Substitutions in a minibinder against a NifU domain protein

The target is the NIF system FeS cluster assembly NifU N-terminal domain-containing protein from unclassified Candidatus Rokubacteria.

Target sequence: MMREPDGVGEGEYPECMDLARVYLRVRRGRVVEARFQSYGCGPTIATSSAGTELITGAPLEELVELSSARVERAVGGLPEDRAHAAEVVSAAIRAAARDALGRMGRT

Starting minibinder, 89 residues: GRSIRDELSEDYDEDAARALLEAIRNGFKAYAADEGDNTYSFVADDDDTGKVHVVVVRELDDGTPEIIAHAPFDAADYSSEEVFELLQQ

This is the structural model for those sequences.
């Protein structure tokens, strides 16, 4: 659990009921900490972990359009029947980055 | 209310916890959370025994998972979603 995150985003794959939620802490426009919650099997959980590791240190602007292929590479590849894990996690990351950018435009 | 974390035992059944982690690796679905400080929690149903299991691991520097806590809960009293949500409070 991340107290007072700077951005939060969620991705899901309804066909399999998989879910990923990503929490960001941001300083000077960069992710300084990322954490996840997820529901799914091992590949979805592993992909969530690899995705949050991938984005730590990254500028938010790079994450708004982060591709599922980039996340799939970060987890070391996925079987075809598990490829949706990368889409779920990348969607969560993109949503979290958009949320963080939106919050930075306030106050 | 008493936190689910207060129910976790230092005196855990390592074999049951390891079996759950292996089941998750082999396709069994679970709730998972990054707790920070290289610590991760997992919550999953065990339909064969009617239990909901919580397993907490710490990832060591070499990447090896160390099981640091486990607790079973009666599925008649708690769903895995409820246990996960309470754990995340």
């Amino acid at each position: 659990m991340m107290r007072e995150p700077d951005g939060v985003g969620e991705g899901e794959y309804p066909e399999c009921m998989d879910l990923a939620r990503v929490y960001l802490r941001v300083r000077r426009g960069r992710v300084v900490e990322a954490r996840f919650q997820s529901y799914g099997c091992g590949p979805t959980i592993a992909t969530s972990s690899a995705g949050t590791e991938l984005i730590t240190g990254a500028p938010l602007e790079e994450l708004v359009e982060l591709s599922s292929a980039r996340v799939e590479r970060a987890v070391g590849g996925l079987p075809e029947d598990r490829a949706h894990a990368a889409e779920v996690v990348s969607a969560a990351i993109r949503a979290a980055a958009r949320d963080a950018l939106g919050r930075m435009g306030r106050t | 209310g008493r936190s689910i974390r207060d129910e976790l035992s230092e005196d855990y059944d390592e074999d049951a916890a390891r079996a759950l982690l292996e089941a998750i690796r082999n396709g069994f679905k679970a709730y998972a959370a990054d707790e920070g400080d290289n610590t991760y929690s997992f919550v999953a149903d065990d339909d064969d025994t009617g239990k909901v299991h919580v397993v907490v691991v710490r990832e060591l520097d070499d990447g090896t998972p160390e099981i640091i806590a486990h607790a079973p809960f009666d599925a008649a009293d708690y769903s895995s979603e409820e246990v996960f949500e309470l754990l995340q409070q």

All structures here are computer models, and the effects on binding are predicted from them rather than measured.

Q: What does A30V/Q88Y do to the starting binder?

A: The modelled interface deteriorates. In the binder's first strand, V30 keeps alanine's backbone hydrogen bond with target G40. In its second helix, Y88 rests against target M1 and gives up glutamine's hydrogen bond to target Q37. Binder I24 also loses its backbone bond with target G42. Either substitution could be responsible, and the starting sequence remains the working design.

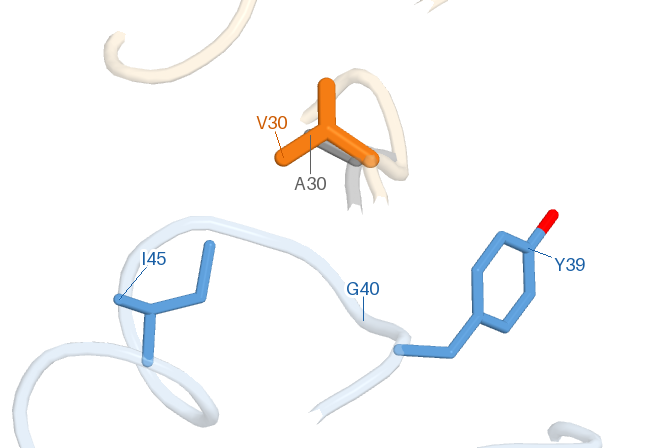
A30V near target Y39, G40 and I45, with the old side chain in gray, the new one in orange and target residues in blue. Dashes in these pictures mark polar contacts in a single prediction; only those that persist from model to model count as bonds in the text.

Q: How does A32S/D34W fare?

A: Predicted binding is far weaker. Binder A32 and D34 pair through their backbones with target S38 and F36, while A32 lies against target I45 and D34 against target R35 and F36. The mutant cannot be placed reliably, so its contacts are unknown. A polar serine beside I45, a bulky tryptophan, or both may upset the strand pairing. Neither is kept.

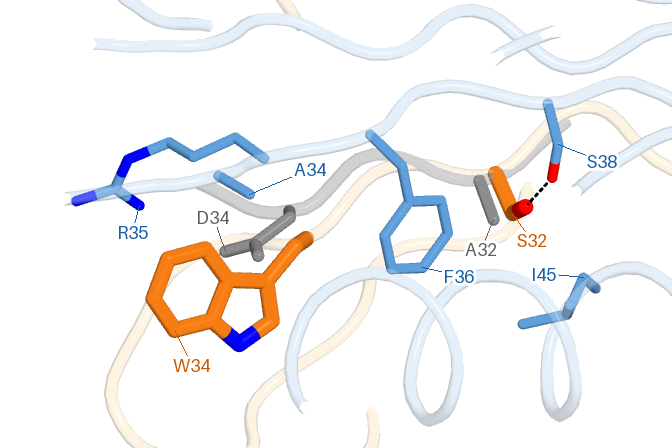
A32S/D34W with target A34, R35, F36, S38 and I45.

Q: What happens with G27F/Y31W?

A: Predicted binding is about the same. Binder G27, in a loop, only grazes target C41, whereas F27 reaches target P43 and R82. Binder W31 lies against target Y39, as the tyrosine does. The added aromatic surface brings no evident net gain, so the working design stands.

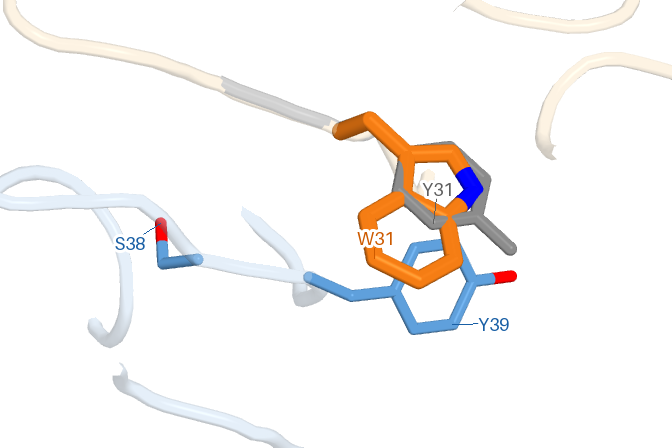
Y31W beside target S38 and Y39.

Q: And A33V/Q88G?

A: The model finds little difference. Binder V33 settles against target Q37, which alanine only brushes, while G88 loses the hydrogen bond to that same residue. The backbone bond between binder I24 and target G42 also goes. Gains and losses may cancel, or these contacts may matter little. The mutant is set aside.

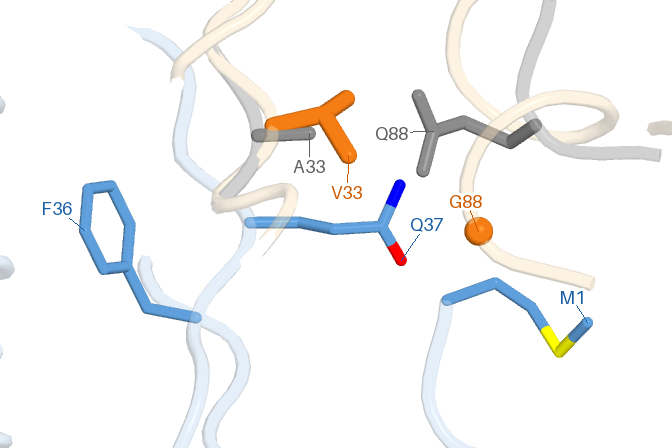
A33V/Q88G with target M1, F36 and Q37.

Q: What is the effect of I24N/K29M?

A: This pair is expected to reduce affinity sharply. Binder K29 forms a salt bridge with target D18, donates a hydrogen bond to the backbone of target C16, and lies along target Y39, G40 and C41. Binder I24, in the first helix, has its backbone bond with target G42. No dependable complex emerges for the mutant, which is dropped. Methionine can supply neither of lysine's polar contacts, a plausible cause, though I24N may contribute.

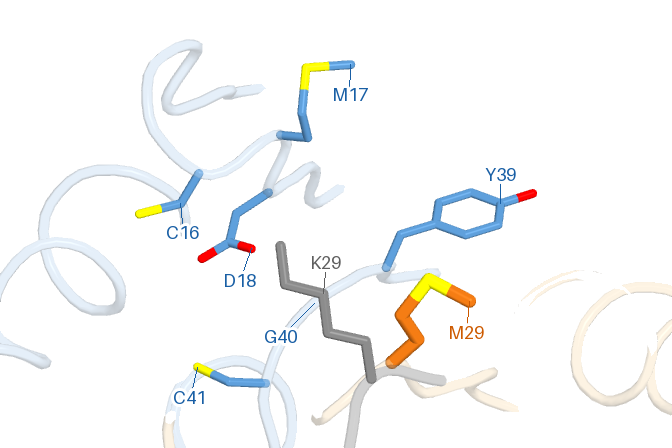
K29M among target C16, M17, D18, Y39, G40 and C41.

Q: What does K29R/Y31W do?

A: The modelled interface improves. Binder R29 keeps the salt bridge with target D18, the bond to the target C16 backbone and the packing along target Y39, G40 and C41. Binder W31 still meets target Y39. As the partners are unchanged, they do not explain the gain. Arginine's broad charged group may suit the site better, especially since Y31W made little difference alongside G27F, but neither substitution is tested alone. Both enter the working design.

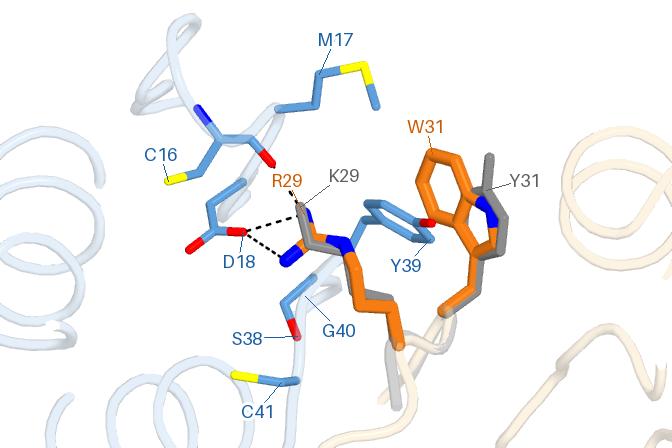
K29R/Y31W with target C16, M17, D18 and S38 through C41.

Q: How does D34L/Q88S compare with this working design?

A: Predicted binding is weaker. Binder L34 holds its backbone bond and packing with target F36 but leaves target R35, where aspartate's negative charge may be a better match. Binder S88 still bonds to target Q37 but lacks the bond that Q88 now makes to the target M1 backbone, and binder R29 slips off target C41. New contacts elsewhere, including a hydrogen bond from binder Y40 to target S49, do not make up the difference. The pair is discarded.

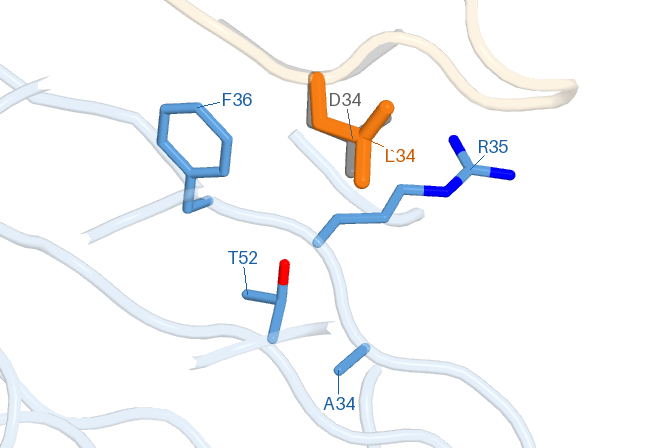
D34L with target A34, R35, F36 and T52.

Q: What comes of A30V/A32W?

A: By the model, this mutant is much less likely to bind. Both positions keep their backbone bonds, and binder W32 spreads beyond target I45 to F36, Q37, S48 and S49. Binder E85 even gains a salt bridge with target R21. However, binder D34 and Y40 lose their packing against target F36, and D34 against target R35 too. The large ring may crowd out its neighbors, though V30 could share the blame. Both alanines stay.

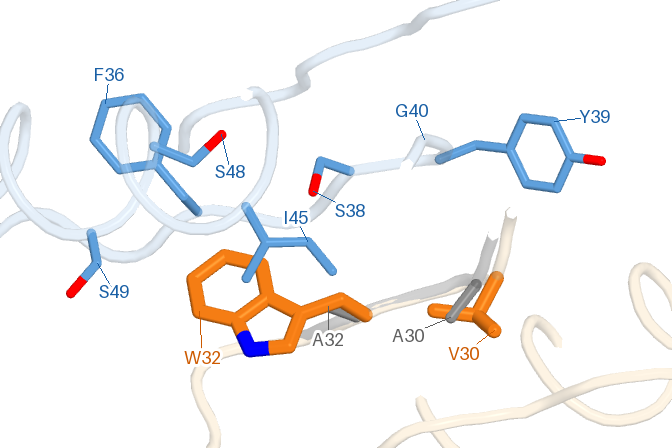
A30V/A32W with target F36, S38, Y39, G40, I45, S48 and S49.

Q: Where does G36Q/Y40I leave the design?

A: The prediction hardly moves. Binder Q36, like glycine, only skims target R35. In the binder's second strand, I40 takes over tyrosine's contact with target F36, suggesting that a hydrophobic side chain can serve here without a ring. Other contacts shift, with binder W31 reaching target L19 and binder R29 leaving target C41. The working design is unchanged.

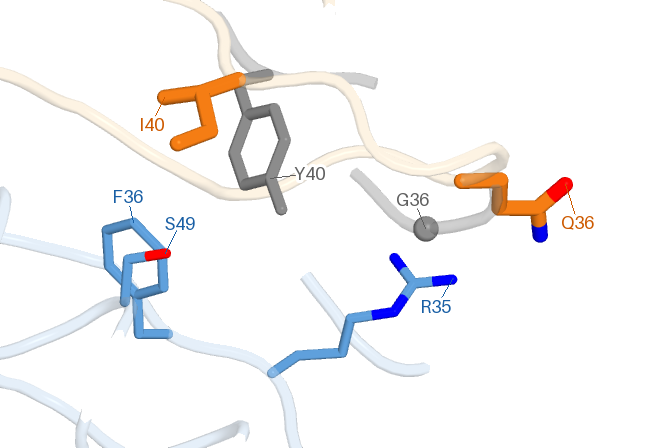
G36Q/Y40I near target R35, F36 and S49.

Q: What about W31F/Q89W?

A: These substitutions are expected to hurt. Binder F31 still meets target Y39, and W89, at the binder's end, merely brushes target M1 and R3 where glutamine has no lasting contact. Binder E35 loses its backbone hydrogen bond to target R35, while binder R29 trades packing on target C41 for a bond to the target M17 backbone. The smaller ring may cover Y39 less well, but its effect is not isolated. Neither is adopted.

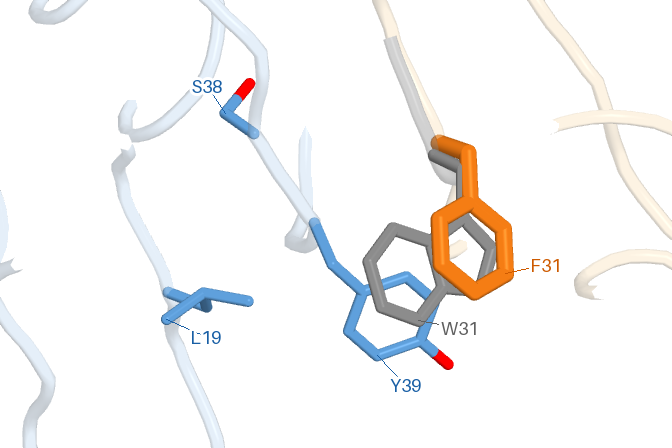
W31F with target L19, S38 and Y39.

Q: How does the interface respond to I24F/A32Y?

A: It deteriorates greatly in the model. Binder F24 loses isoleucine's faint contact with target G42 and I45. Binder Y32 keeps the backbone bond with target S38 and touches target I45 and F36, but binder Y40 comes away from F36, and binder Q88 loses its bond to target M1. As with A32W, a large ring here appears to compete with existing packing. The mutant is rejected.

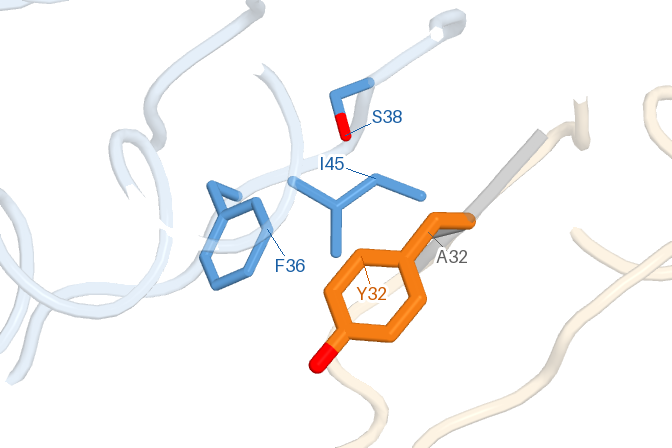
A32Y with target F36, S38 and I45.

Q: What follows from A30Y/Q89N?

A: Predicted binding weakens. Binder Y30 retains the backbone bond with target G40 and adds packing against target C41 and I45, while binder N89 just grazes target R3. These contacts do not account for the decline. The working design stays as it is.

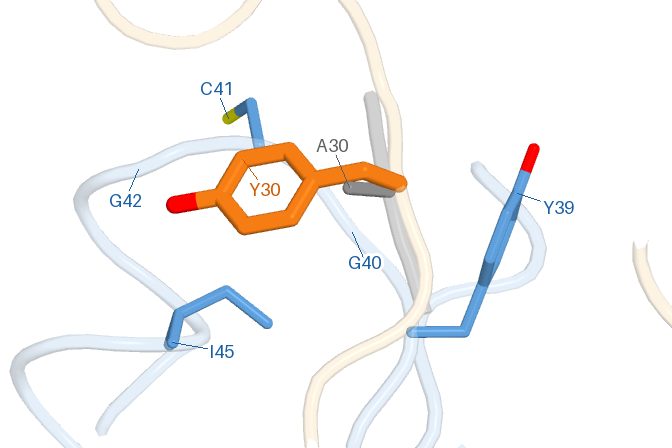
A30Y with target Y39, G40, C41, G42 and I45.

Q: How does R29L/Q88Y turn out?

A: It is expected to reduce affinity. Binder L29 preserves the packing along target Y39, G40 and C41, but a hydrocarbon side chain cannot bond with target D18 or C16. Binder Y88 leans on target M1 in place of hydrogen bonds to M1 and Q37. Both substitutions give up polar contacts, the likely cost, and neither is carried forward.

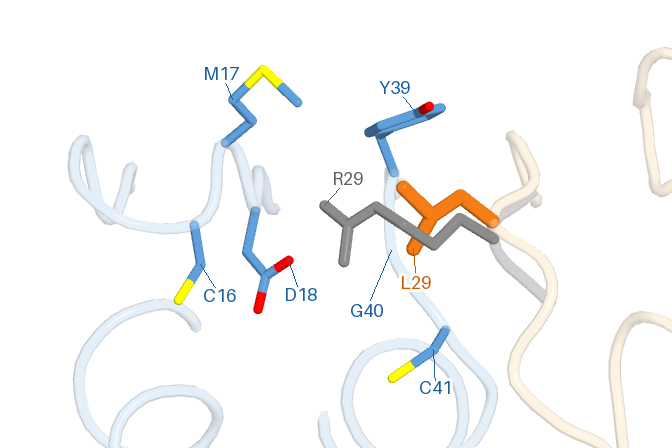
R29L among target C16, M17, D18, Y39, G40 and C41.

Q: What is the result of A30F/W31F?

A: The mutant is less likely to bind, by the model. Binder F30 keeps the backbone bond with target G40 and gains contact with target C41, G42 and I45, while binder F31 remains on target Y39. The contacts give no clear cause. Still, every mutant enlarging A30 fares worse, as do both with W31F, always in company with another substitution. A30 and W31 are retained.

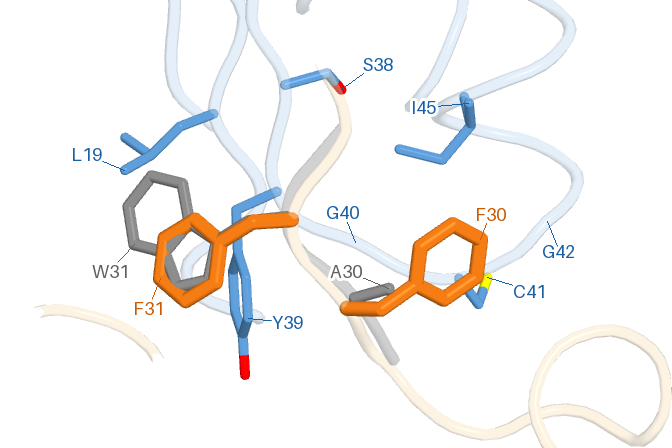
A30F/W31F with target L19, S38 through G42, and I45.

Q: What does F84M/Q89W do?

A: The modelled interface deteriorates. Binder F84, in the second helix, rests against target Q37, whereas M84 finds no stable partner. Binder W89 only skims target M1 and Q37. Binder Q88 also loses its bond to target M1, and binder R29 its contact with target C41. A flat ring may support Q37 better than flexible methionine does. The pair is left behind.

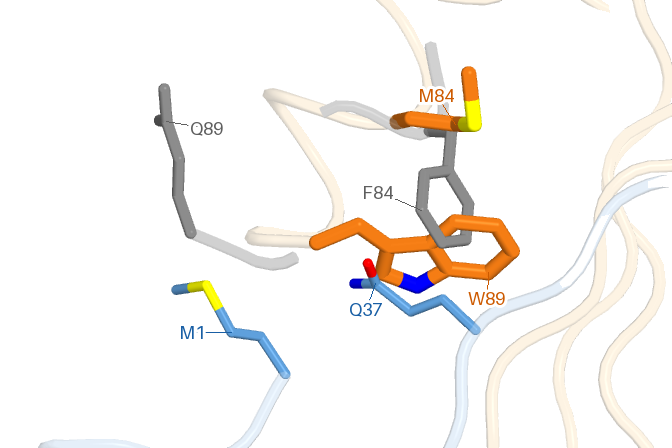
F84M/Q89W near target M1 and Q37, with the old binder superimposed on the new pose.

Q: And R29N/F84W?

A: Predicted binding is much weaker. Binder N29 stays on target Y39 and G40 and bonds to the target C41 backbone, but loses arginine's links to target D18 and C16. Binder W84 keeps the contact with target Q37, although binder Q88 loses its bond to target M1. Asparagine is probably too short, and lacks the charge, to replace arginine, but W84 may add to the cost. Neither is kept.

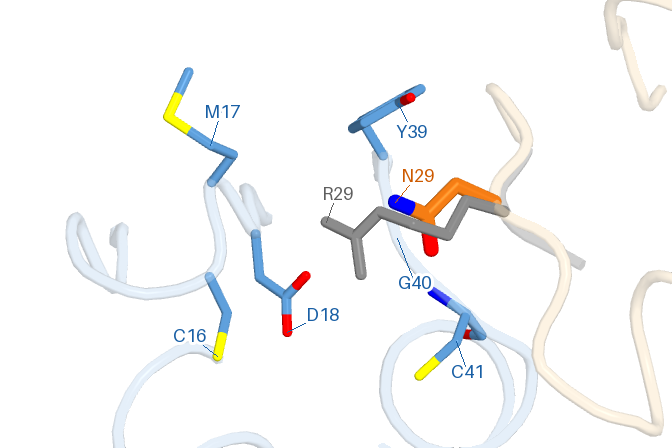
R29N among target C16, M17, D18, Y39, G40 and C41.

Q: What happens with F28G/E59R?

A: The pair is expected to enhance affinity. Binder E59, in the third strand, sits close to the likewise negative target E53, and R59 turns that repulsion into a salt bridge. Binder loop position 28 only brushes target G40, C41 and G42 with either residue. Charge reversal is the more evident explanation, though glycine could also ease the loop's shape. Both substitutions join the working design.

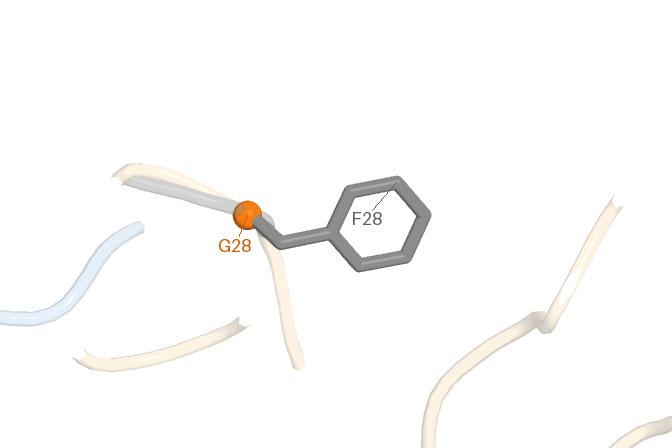
F28G, with no target residue near enough to be drawn.

Q: How does L20I/G28E fare?

A: Predicted binding is essentially unchanged. Binder position 20 makes no lasting target contact before or after, and binder E28, much like glycine, only grazes target G40 and C41. Both positions seem peripheral, and the working design keeps L20 and G28.

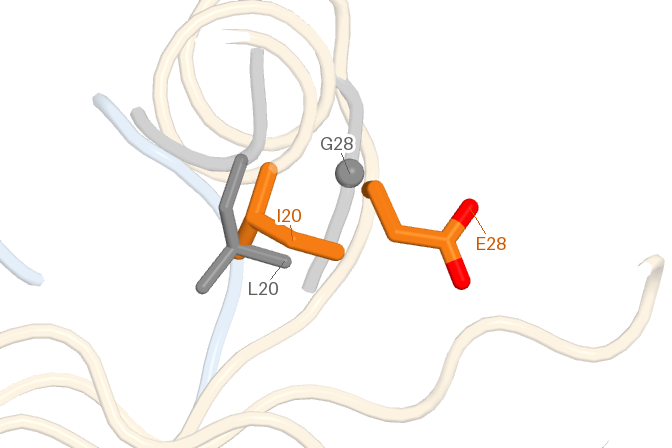
L20I/G28E, with no target residue close enough to show.

Q: What is the effect of R29I/D34Q?

A: It is expected to hurt badly. Binder I29 lies along target Y39, G40 and C41 but forfeits the salt bridge with target D18 and the bond to target C16. Binder Q34 keeps its hold on target F36 but, like L34, loses target R35. Each removes a charge next to an opposite one on the target, so both may contribute. The mutant is not adopted.

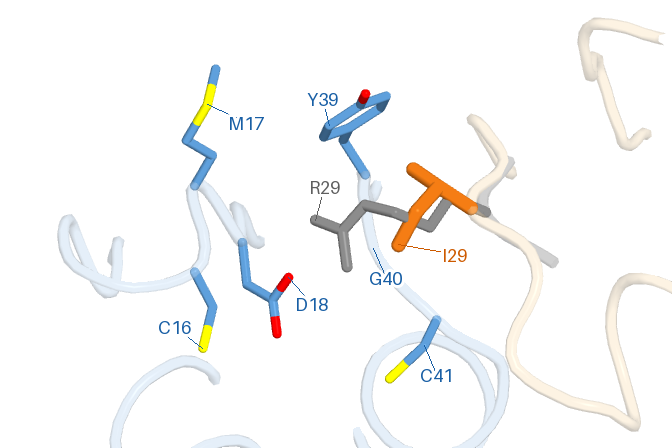
R29I among target C16, M17, D18, Y39, G40 and C41.

The best design overall carries F28G/K29R/Y31W/E59R. Its interface is modelled with confidence, and its predicted binding is stronger than that of the starting binder.

Final sequence: GRSIRDELSEDYDEDAARALLEAIRNGGRAWAADEGDNTYSFVADDDDTGKVHVVVVRRLDDGTPEIIAHAPFDAADYSSEEVFELLQQ

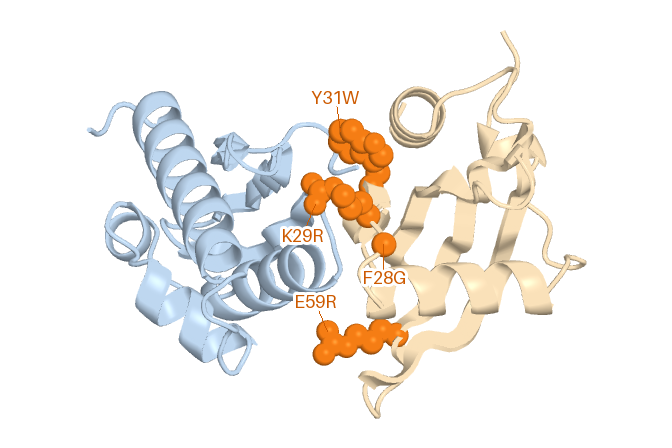
The final complex, with the target in pale blue, the binder in pale orange and side chains that differ from the start as orange spheres.

For this target, the predictions favor a binder strand that pairs backbone to backbone, through positions 30, 32 and 34, with target G40, S38 and F36. Alanine is preferred at binder positions 30 and 32, tryptophan at 31 against target L19 and Y39, and aspartate at 34 beside target R35, which also bonds to the backbone of binder E35.

They also favor positive partners for two of the target's acidic residues. Binder position 29 calls for a long, positive side chain, arginine in the best design, to reach target D18 and the C16 backbone, while arginine at binder position 59 complements target E53. Support comes from tyrosine or isoleucine at binder position 40 against target F36, and from binder F84 and Q88 around target Q37, although the Q88 bond appears dispensable in one mutant.

The predictions argue against uncharged residues at binder position 29, larger side chains at 30, large rings at 32 and a negative charge facing target E53. Because the substitutions come in pairs, these preferences are inferences, but added bulk repeatedly makes new contacts without improving predicted binding.